The starting design is a 126-residue nanobody that sits against a helical surface of a tetratricopeptide repeat protein from Prevotellaceae, using all three CDR loops and part of its framework. Every structure and every shift in binding described here is computed, and none has been checked by measurement.

The target, possibly one domain of the full protein: MDLNDMNPVLLVAALTQQIAGQEKRAESCSEDAENKAALSKNLLRRGNLLMQMGDKEGAGKDMQRYLQLNPEKIEELTGEFKAEGREHCR

The starting design: EVQLVESGGGLVQPGGSLRLSCAASGRTSSIGLMAWYRQAPGKGRELVAGITRGGSTNYADSVKGRFTISRDNAKNTLYLQMNSLRPEDTAVYYCVALRAGGSDDDPDSLDFNGYWGQGTLVTVSS

Here is the predicted structure of the unmutated complex.
Amino acid sequence: MDLNDMNPVLLVAALTQQIAGQEKRAESCSEDAENKAALSKNLLRRGNLLMQMGDKEGAGKDMQRYLQLNPEKIEELTGEFKAEGREHCR
Amino acid sequence: EVQLVESGGGLVQPGGSLRLSCAASGRTSSIGLMAWYRQAPGKGRELVAGITRGGSTNYADSVKGRFTISRDNAKNTLYLQMNSLRPEDTAVYYCVALRAGGSDDDPDSLDFNGYWGQGTLVTVSS
Repeated sequence: MDLNDMNPVLLVAALTQQIAGQEKRAESCSEDAENKAALSKNLLRRGNLLMQMGDKEGAGKDMQRYLQLNPEKIEELTGEFKAEGREHCR
Repeated sequence: EVQLVESGGGLVQPGGSLRLSCAASGRTSSIGLMAWYRQAPGKGRELVAGITRGGSTNYADSVKGRFTISRDNAKNTLYLQMNSLRPEDTAVYYCVALRAGGSDDDPDSLDFNGYWGQGTLVTVSS
């Protein structure tokens, strides 16, 4: 199960710190595709860890943010049309 | 597996109201988020509203103040109250659930799994 040596609580704390920085960048540059991809990956990671730890509401908030950033991703989960990516950010 | 069944769609006049329902069944314990998407003719699907188990909501700008998402955790049922309907709200509305975890064969999966209902048609008549 645990492929990392890091305590799940410590891993969540580290992800939370990374996510905070990524969200700050998203506020100033919502079209930064690299930042958006990294934030999305961390939300997936934290949301799964929180669910495993029994924090269903925290996991749900990560799911909510994930879909806000990637509203088309739910279509990929069903095998339907996949939107092409695009990014530009000042 | 999660099964989602929508109901409540139909034909309504501009300015009217409808309430959509979505009953969830199956492995619902790790569902963290439920949402409504819609797809208008000739357009892609768009997120309309989402809600967490604790009631935290988000809405598309186009529906804020007119639509209200809610859920009844005891019944595993999602609702969308649609008021002040406009012709541009005409679409097939889909219930969506996100569940944490991957397949049973990959216990360390870092993905979310999504489930869609079959959709319910809302037509706002001209």

Numbering runs sequentially along each chain, without an antibody scheme. In the binder's CDR3, F112 rests against target L44, G47, N48, M63 and Y66, while L98 covers target M63, L67 and I74. CDR1 and CDR2 meet the stretch from target M51 to L67, and framework W116 lies on target I74, E75 and T78. Each mutant changes the binder, and is built from and compared with the best design so far.

Is the G54T, F112I mutant predicted to bind the target more strongly? No, it appears to bind far more weakly. Binder G54 offers a backbone hydrogen bond to target E57, and F112 fills a largely hydrophobic patch. Both replacements branch close to the backbone and may fit poorly, but the mutant cannot be placed reliably, and neither change can be singled out.

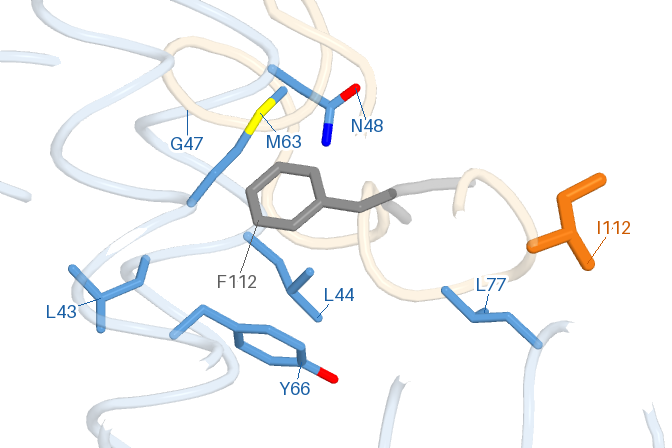
F112I is laid onto the earlier pose near target L44, M63 and Y66, with the old side chain gray, the new one orange and target residues blue. These views use one predicted model apiece and draw its polar contacts as dashes; the discussion ignores those that don't recur across predictions.

Does predicted binding rise after F112L? No, it falls. Leucine keeps the hydrophobic character but is smaller than the ring that spans target L44, M63 and Y66. No dependable pose emerges, so it is only an inference that leucine, with its neighbors unchanged, leaves the patch underfilled.

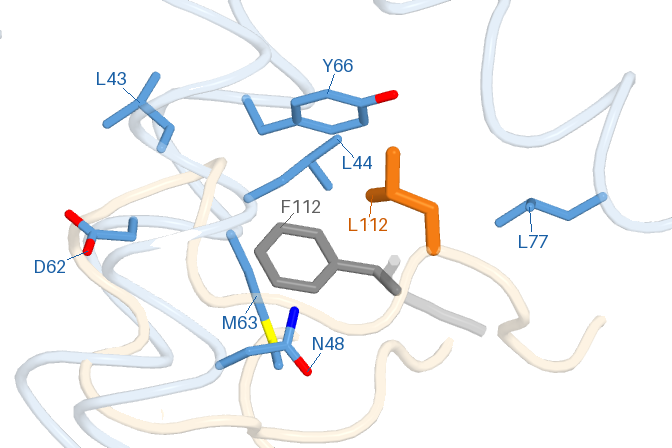
F112L is overlaid on the earlier pose among target L44, N48, M63 and Y66.

How does G101N change binding to the target? It sharply erodes predicted binding. This CDR3 glycine hydrogen-bonds through its backbone to target N48. The mutant's placement is uncertain, but an added side chain may crowd the helix or disfavor a turn that glycine makes easily.

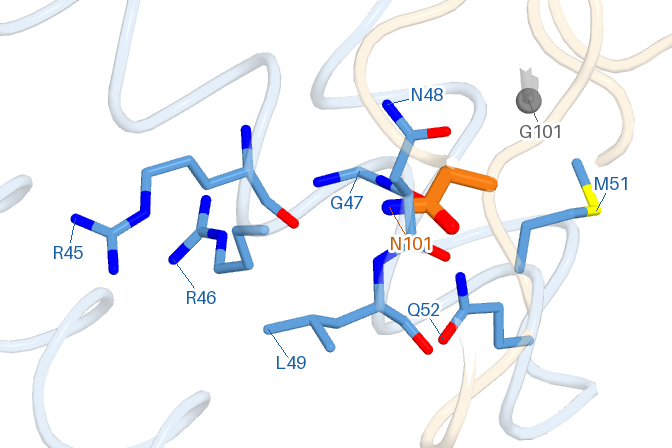
G101N is set onto the earlier pose beside target N48, M51 and Q52.

Is the R53W, N113V mutant predicted to bind more strongly? Yes, it appears to, and it becomes the best design so far. In CDR2, R53 holds a positive charge near target K56, whereas tryptophan lies against that lysine with no charge. Binder position 113 only grazes target L77 before and after. Elsewhere, binder L110 gains target N48 and F112 gains target D62, while Y37 loses target P71 and L98 loses target I74. Relief of repulsion is a plausible cause, although the two changes are not separated.

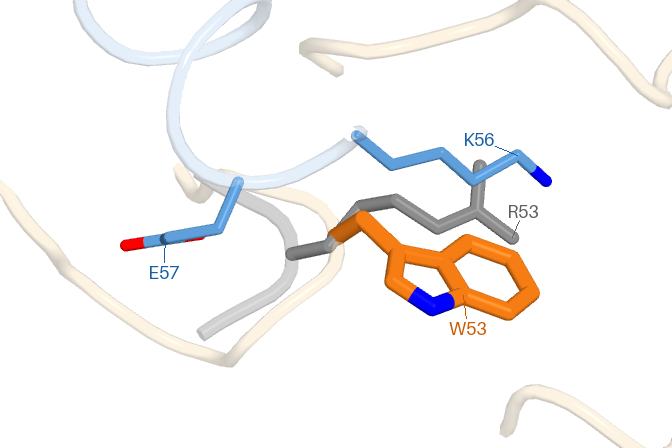
R53W is shown with target K56 and E57.

Does computed binding rise after D111T with F112N? No, it falls. Binder D111 makes a backbone hydrogen bond to target N48, and F112 covers target L44, M63 and Y66. A small polar amide seems ill suited to that greasy surface, but there is no trustworthy pose, and the threonine may contribute.

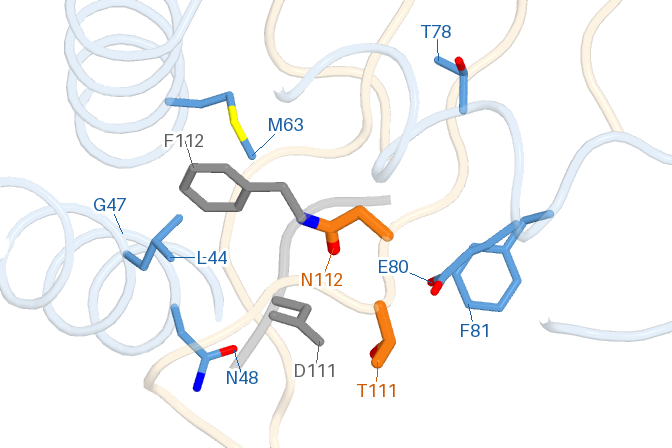
F112N and D111T appear with target L44, N48, M63, T78 and F81.

What does A100I do to binding? It greatly weakens it in the prediction. Alanine at this CDR3 position tucks against target N48 and M51, next to the patch occupied by binder F112. The mutant has no well-defined placement, but in these surroundings isoleucine may lack room.

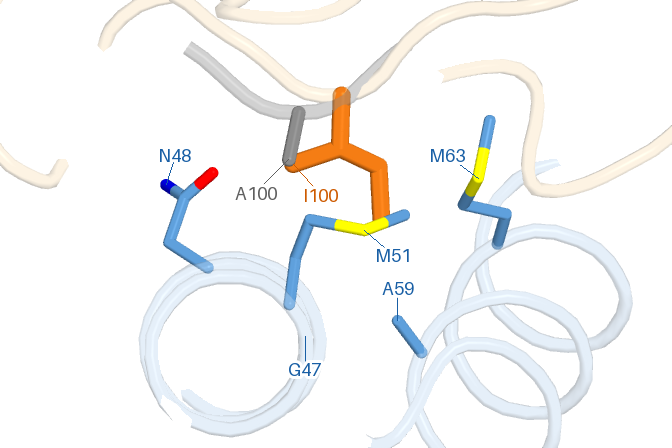
A100I is shown near target G47, N48, M51 and M63.

Is the I31D mutant expected to bind more tightly? No, it appears weaker. I31 in CDR1 only brushes target M51 and K56, and the mutant's pose is unresolved. An acid near a lysine might look attractive, and the contacts do not explain the loss.

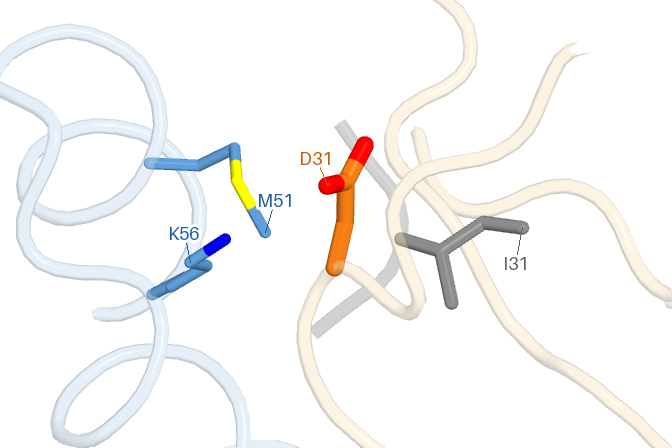
I31D is drawn beside target M51 and K56.

Does predicted binding go up after T52G with F112L? No, it drops steeply. T52 in CDR2 hydrogen-bonds to target E57 and nestles against target G60, K61 and Q64, and glycine has no side chain to do either. No reliable pose is found. Since F112L alone costs less in the starting design, losing the threonine probably adds to the damage.

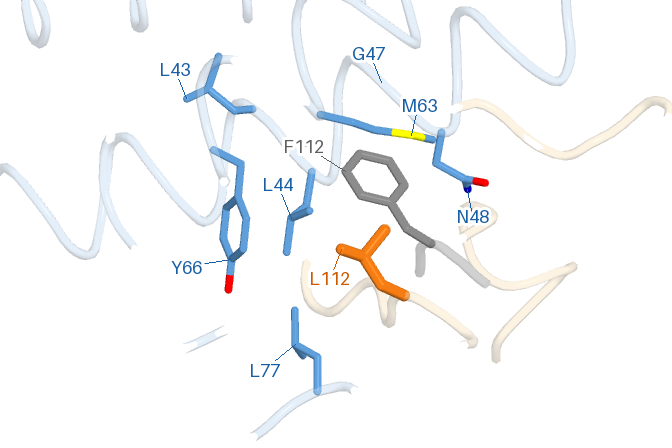
F112L is shown among target L44, G47, M63 and Y66.

How does L98G affect binding? It severely reduces computed binding. In the best design so far, L98 leans on target M63 and L67. Glycine removes that hydrophobic surface and may also loosen CDR3, though the mutant cannot be positioned well enough to tell.

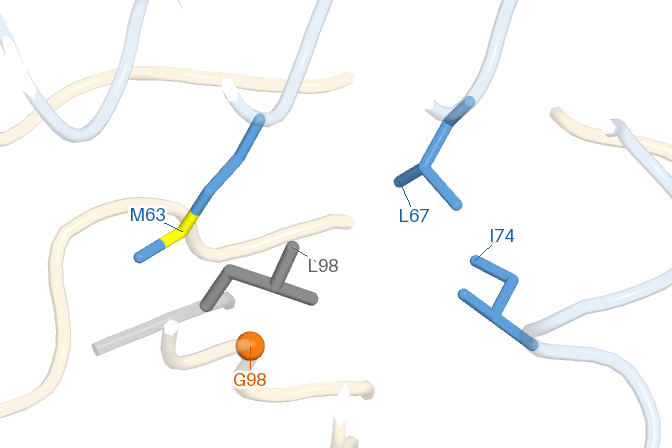
L98G appears with target M63, L67 and I74.

Is the S56N, Y115K mutant predicted to bind more strongly? No, it appears comparable, and neither change is kept. In CDR2, serine and asparagine alike skim target E57, K61 and Q64. In CDR3, Y115 grazes target L77, and lysine finds no lasting partner. Binder G102 gains a backbone hydrogen bond to target N48, but both changed positions seem peripheral here.

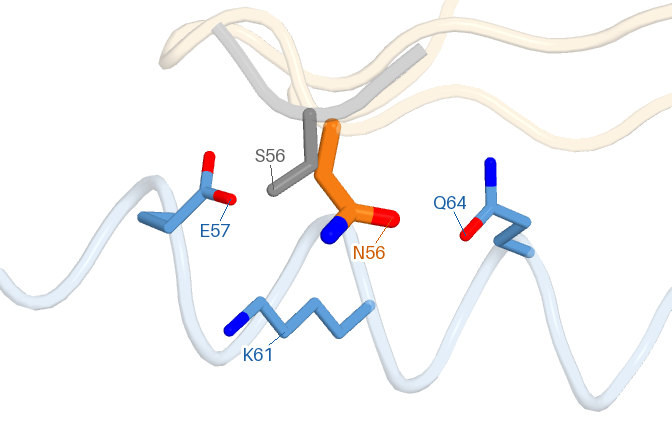
S56N is shown beside target E57, K61 and Q64.

Does modelled binding rise after W53E? No, it stays flat, so tryptophan remains. Glutamate still lies against target K56 and adds a salt bridge to it, while binder S30 loses target M51 and binder N58 loses its hydrogen bond to target Q64. These losses may offset the gain, and exposed salt bridges often add little because both charges are already well solvated.

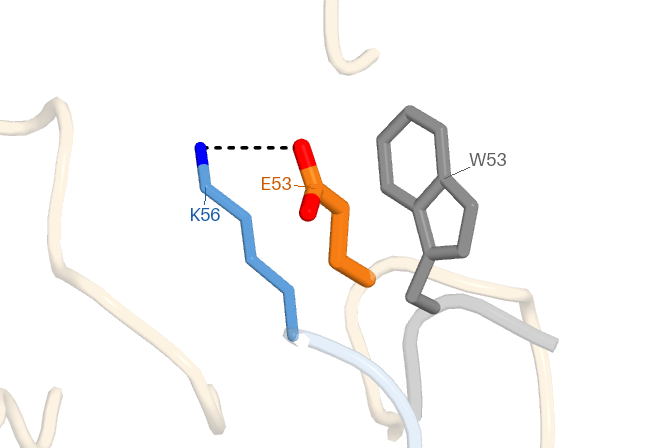
W53E is drawn with target K56.

How do T52S and W53R together change binding? They erode it, according to the prediction. Serine keeps contact with target G60 but gives up threonine's hydrogen bond to target E57 and its packing against K61 and Q64. Arginine again puts a positive charge beside target K56, and binder G54 loses its bond to target E57. Renewed contacts with target P71 and I74 apparently do not compensate, and either change could be responsible.

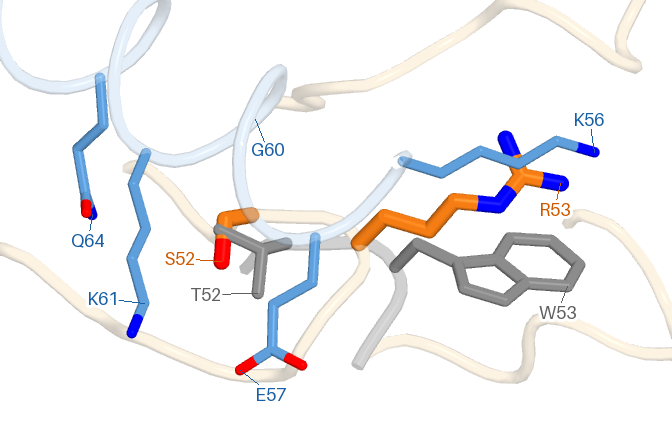
T52S and W53R are shown with target K56, E57, G60, K61 and Q64.

Is the L98S mutant predicted to be a stronger binder? No, it appears much weaker. A short polar side chain replaces the leucine on target M63 and L67, and no convincing pose results. Serine fares like glycine, which suggests that lost hydrophobic bulk matters more than added flexibility.

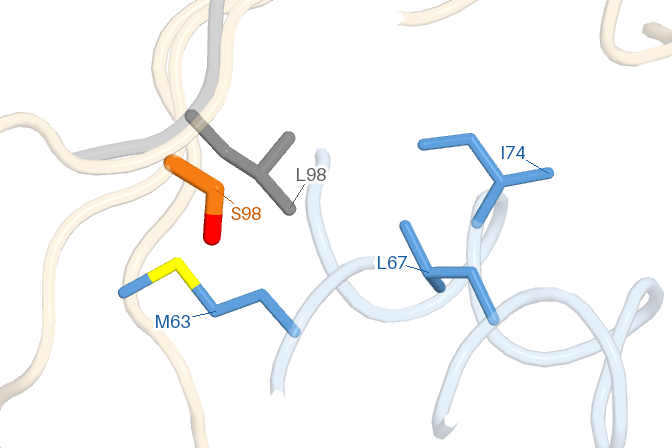
L98S is drawn near target M63, L67 and I74.

Does predicted binding rise after A100I with F112L? Yes, it rises greatly, and this becomes the best design so far. Binder I100 now reaches target L44, G47, N48 and M63, much of the ground that phenylalanine covers in the earlier designs. L112 shares target L44 and M63, keeps Y66 and extends to L67 and L77, while binder L98 withdraws from target M63 and L67. Binder D111 gains a salt bridge to target K73, and W116 a hydrogen bond to the backbone of target L77. Each change is unfavorable without the other, so the likely explanation is a mutual fit: leucine makes room for isoleucine, which fills the space the ring vacates.

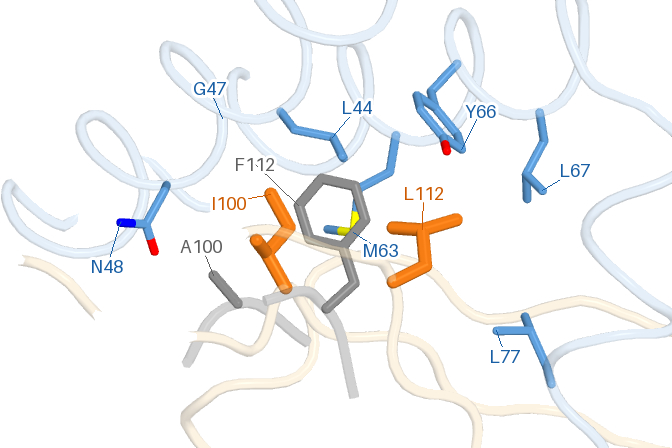
F112L and A100I appear among target L44, G47, N48, M63, Y66, L67 and L77.

What do G55L and D111T do to binding? They leave predicted binding about as it is, and are not carried forward. G55 in CDR2 scarcely meets target E57, and leucine makes no stable contact. T111 trades the salt bridge with target K73 for a hydrogen bond and packing with target E75. Binder R45 gains a salt bridge to target E76, while binder L112 and W116 lose contacts with target L77, so the exchanges may roughly cancel.

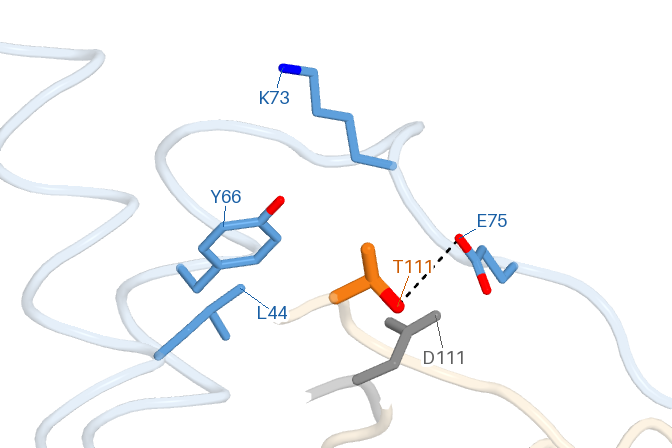
D111T is shown with target L44, Y66, K73 and E75.

Is the G114A mutant predicted to bind more strongly? Yes, it appears to, making it the best design so far. Glycine at this CDR3 position hardly reaches target L77, whereas alanine settles against it. The added methyl group plausibly extends the hydrophobic surface beside binder L112.

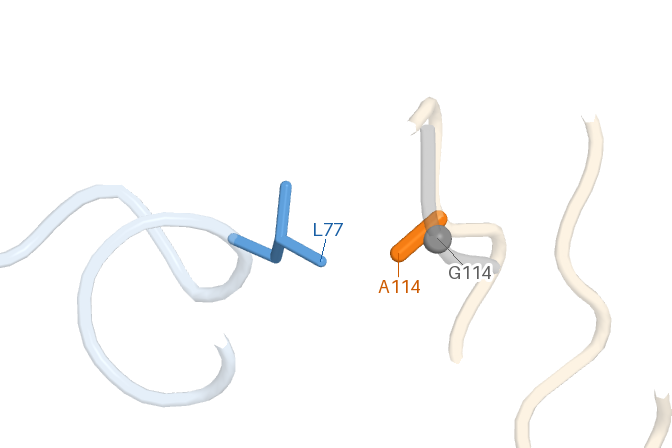
G114A is drawn beside target L77.

Does computed binding increase after L112D? No, it falls a long way. Binder L112 sits among target L44, M63, Y66, L67 and L77. The mutant lacks a credible pose, but burying a negative charge among these mostly nonpolar side chains would probably be costly.

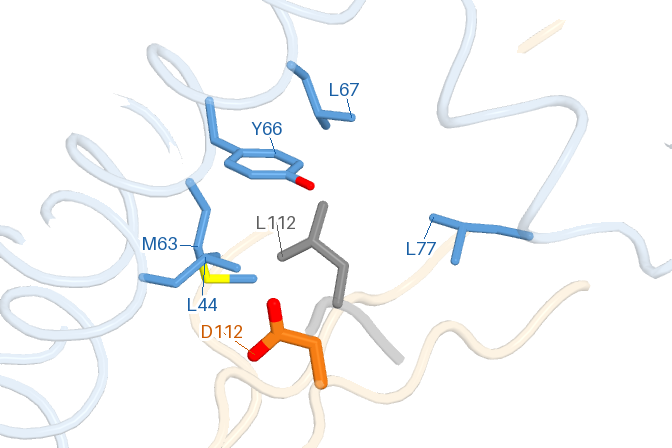
L112D is laid onto the earlier pose among target L44, M63, Y66, L67 and L77.

How do G32T and D111L change binding? They erode predicted binding heavily. G32 in CDR1 lightly touches target M51, K56, G60 and M63, and threonine presses against M51 and K56. L111 loses the salt bridge to target K73 with nothing in return. Binder D104 also loses its hydrogen bonds to target N48 and Q52, and binder R45 leaves target T78. The G55L, D111T mutant tolerates losing that bridge, so crowding at binder position 32 or the lack of any polar partner at 111 seems a likelier cause.

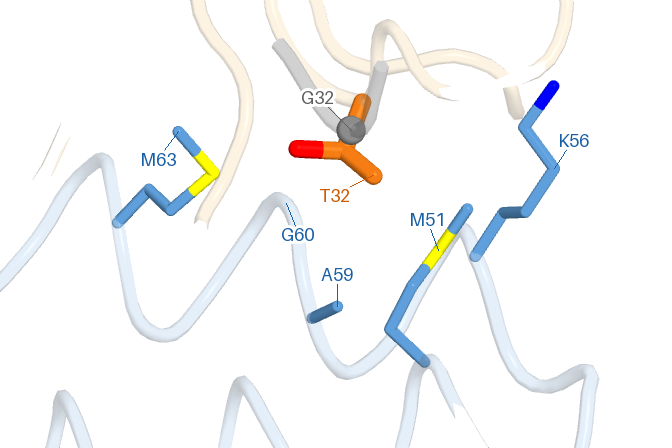
G32T is shown near target M51, K56, A59, G60 and M63.

The best design overall carries R53W, A100I, F112L, N113V and G114A. Its interface is confidently modelled, and it is predicted to bind far better than the start.

Its sequence: EVQLVESGGGLVQPGGSLRLSCAASGRTSSIGLMAWYRQAPGKGRELVAGITWGGSTNYADSVKGRFTISRDNAKNTLYLQMNSLRPEDTAVYYCVALRIGGSDDDPDSLDLVAYWGQGTLVTVSS

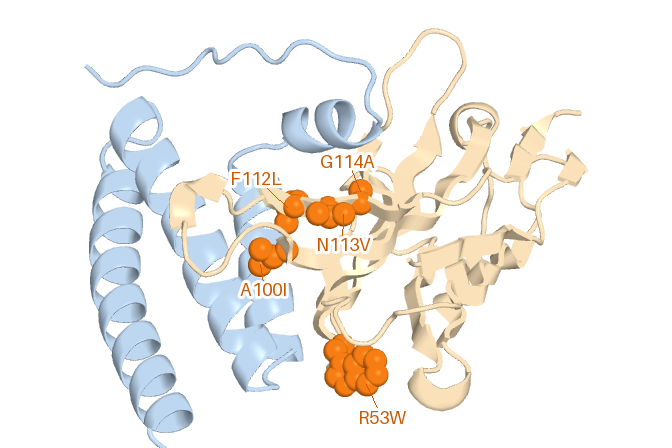
The whole final complex has the target in pale blue and the binder in pale orange, with side chains that differ from the start as orange spheres.

Against this target, the predictions favor closely fitted hydrophobic side chains on the patch formed by target L44, G47, M63, Y66, L67 and L77. Binder I100 and L112 serve best as a pair, with A114 and framework W116 extending the contact around target L77. Binder position 98 favors leucine over glycine or serine, at least while F112 is present.

Around that patch, the predictions favor threonine at binder position 52, facing target E57, and tryptophan or glutamate at 53, facing target K56. Binder position 111 accepts aspartate or threonine with a polar partner, while 55, 56 and 115 tolerate the changes tried. Glycine is best kept at binder position 101 and perhaps 32, and isoleucine at 31. The predictions argue against polar or charged side chains at 112, probably against a positive charge at 53, and against resizing either 100 or 112 without a matching change in the other.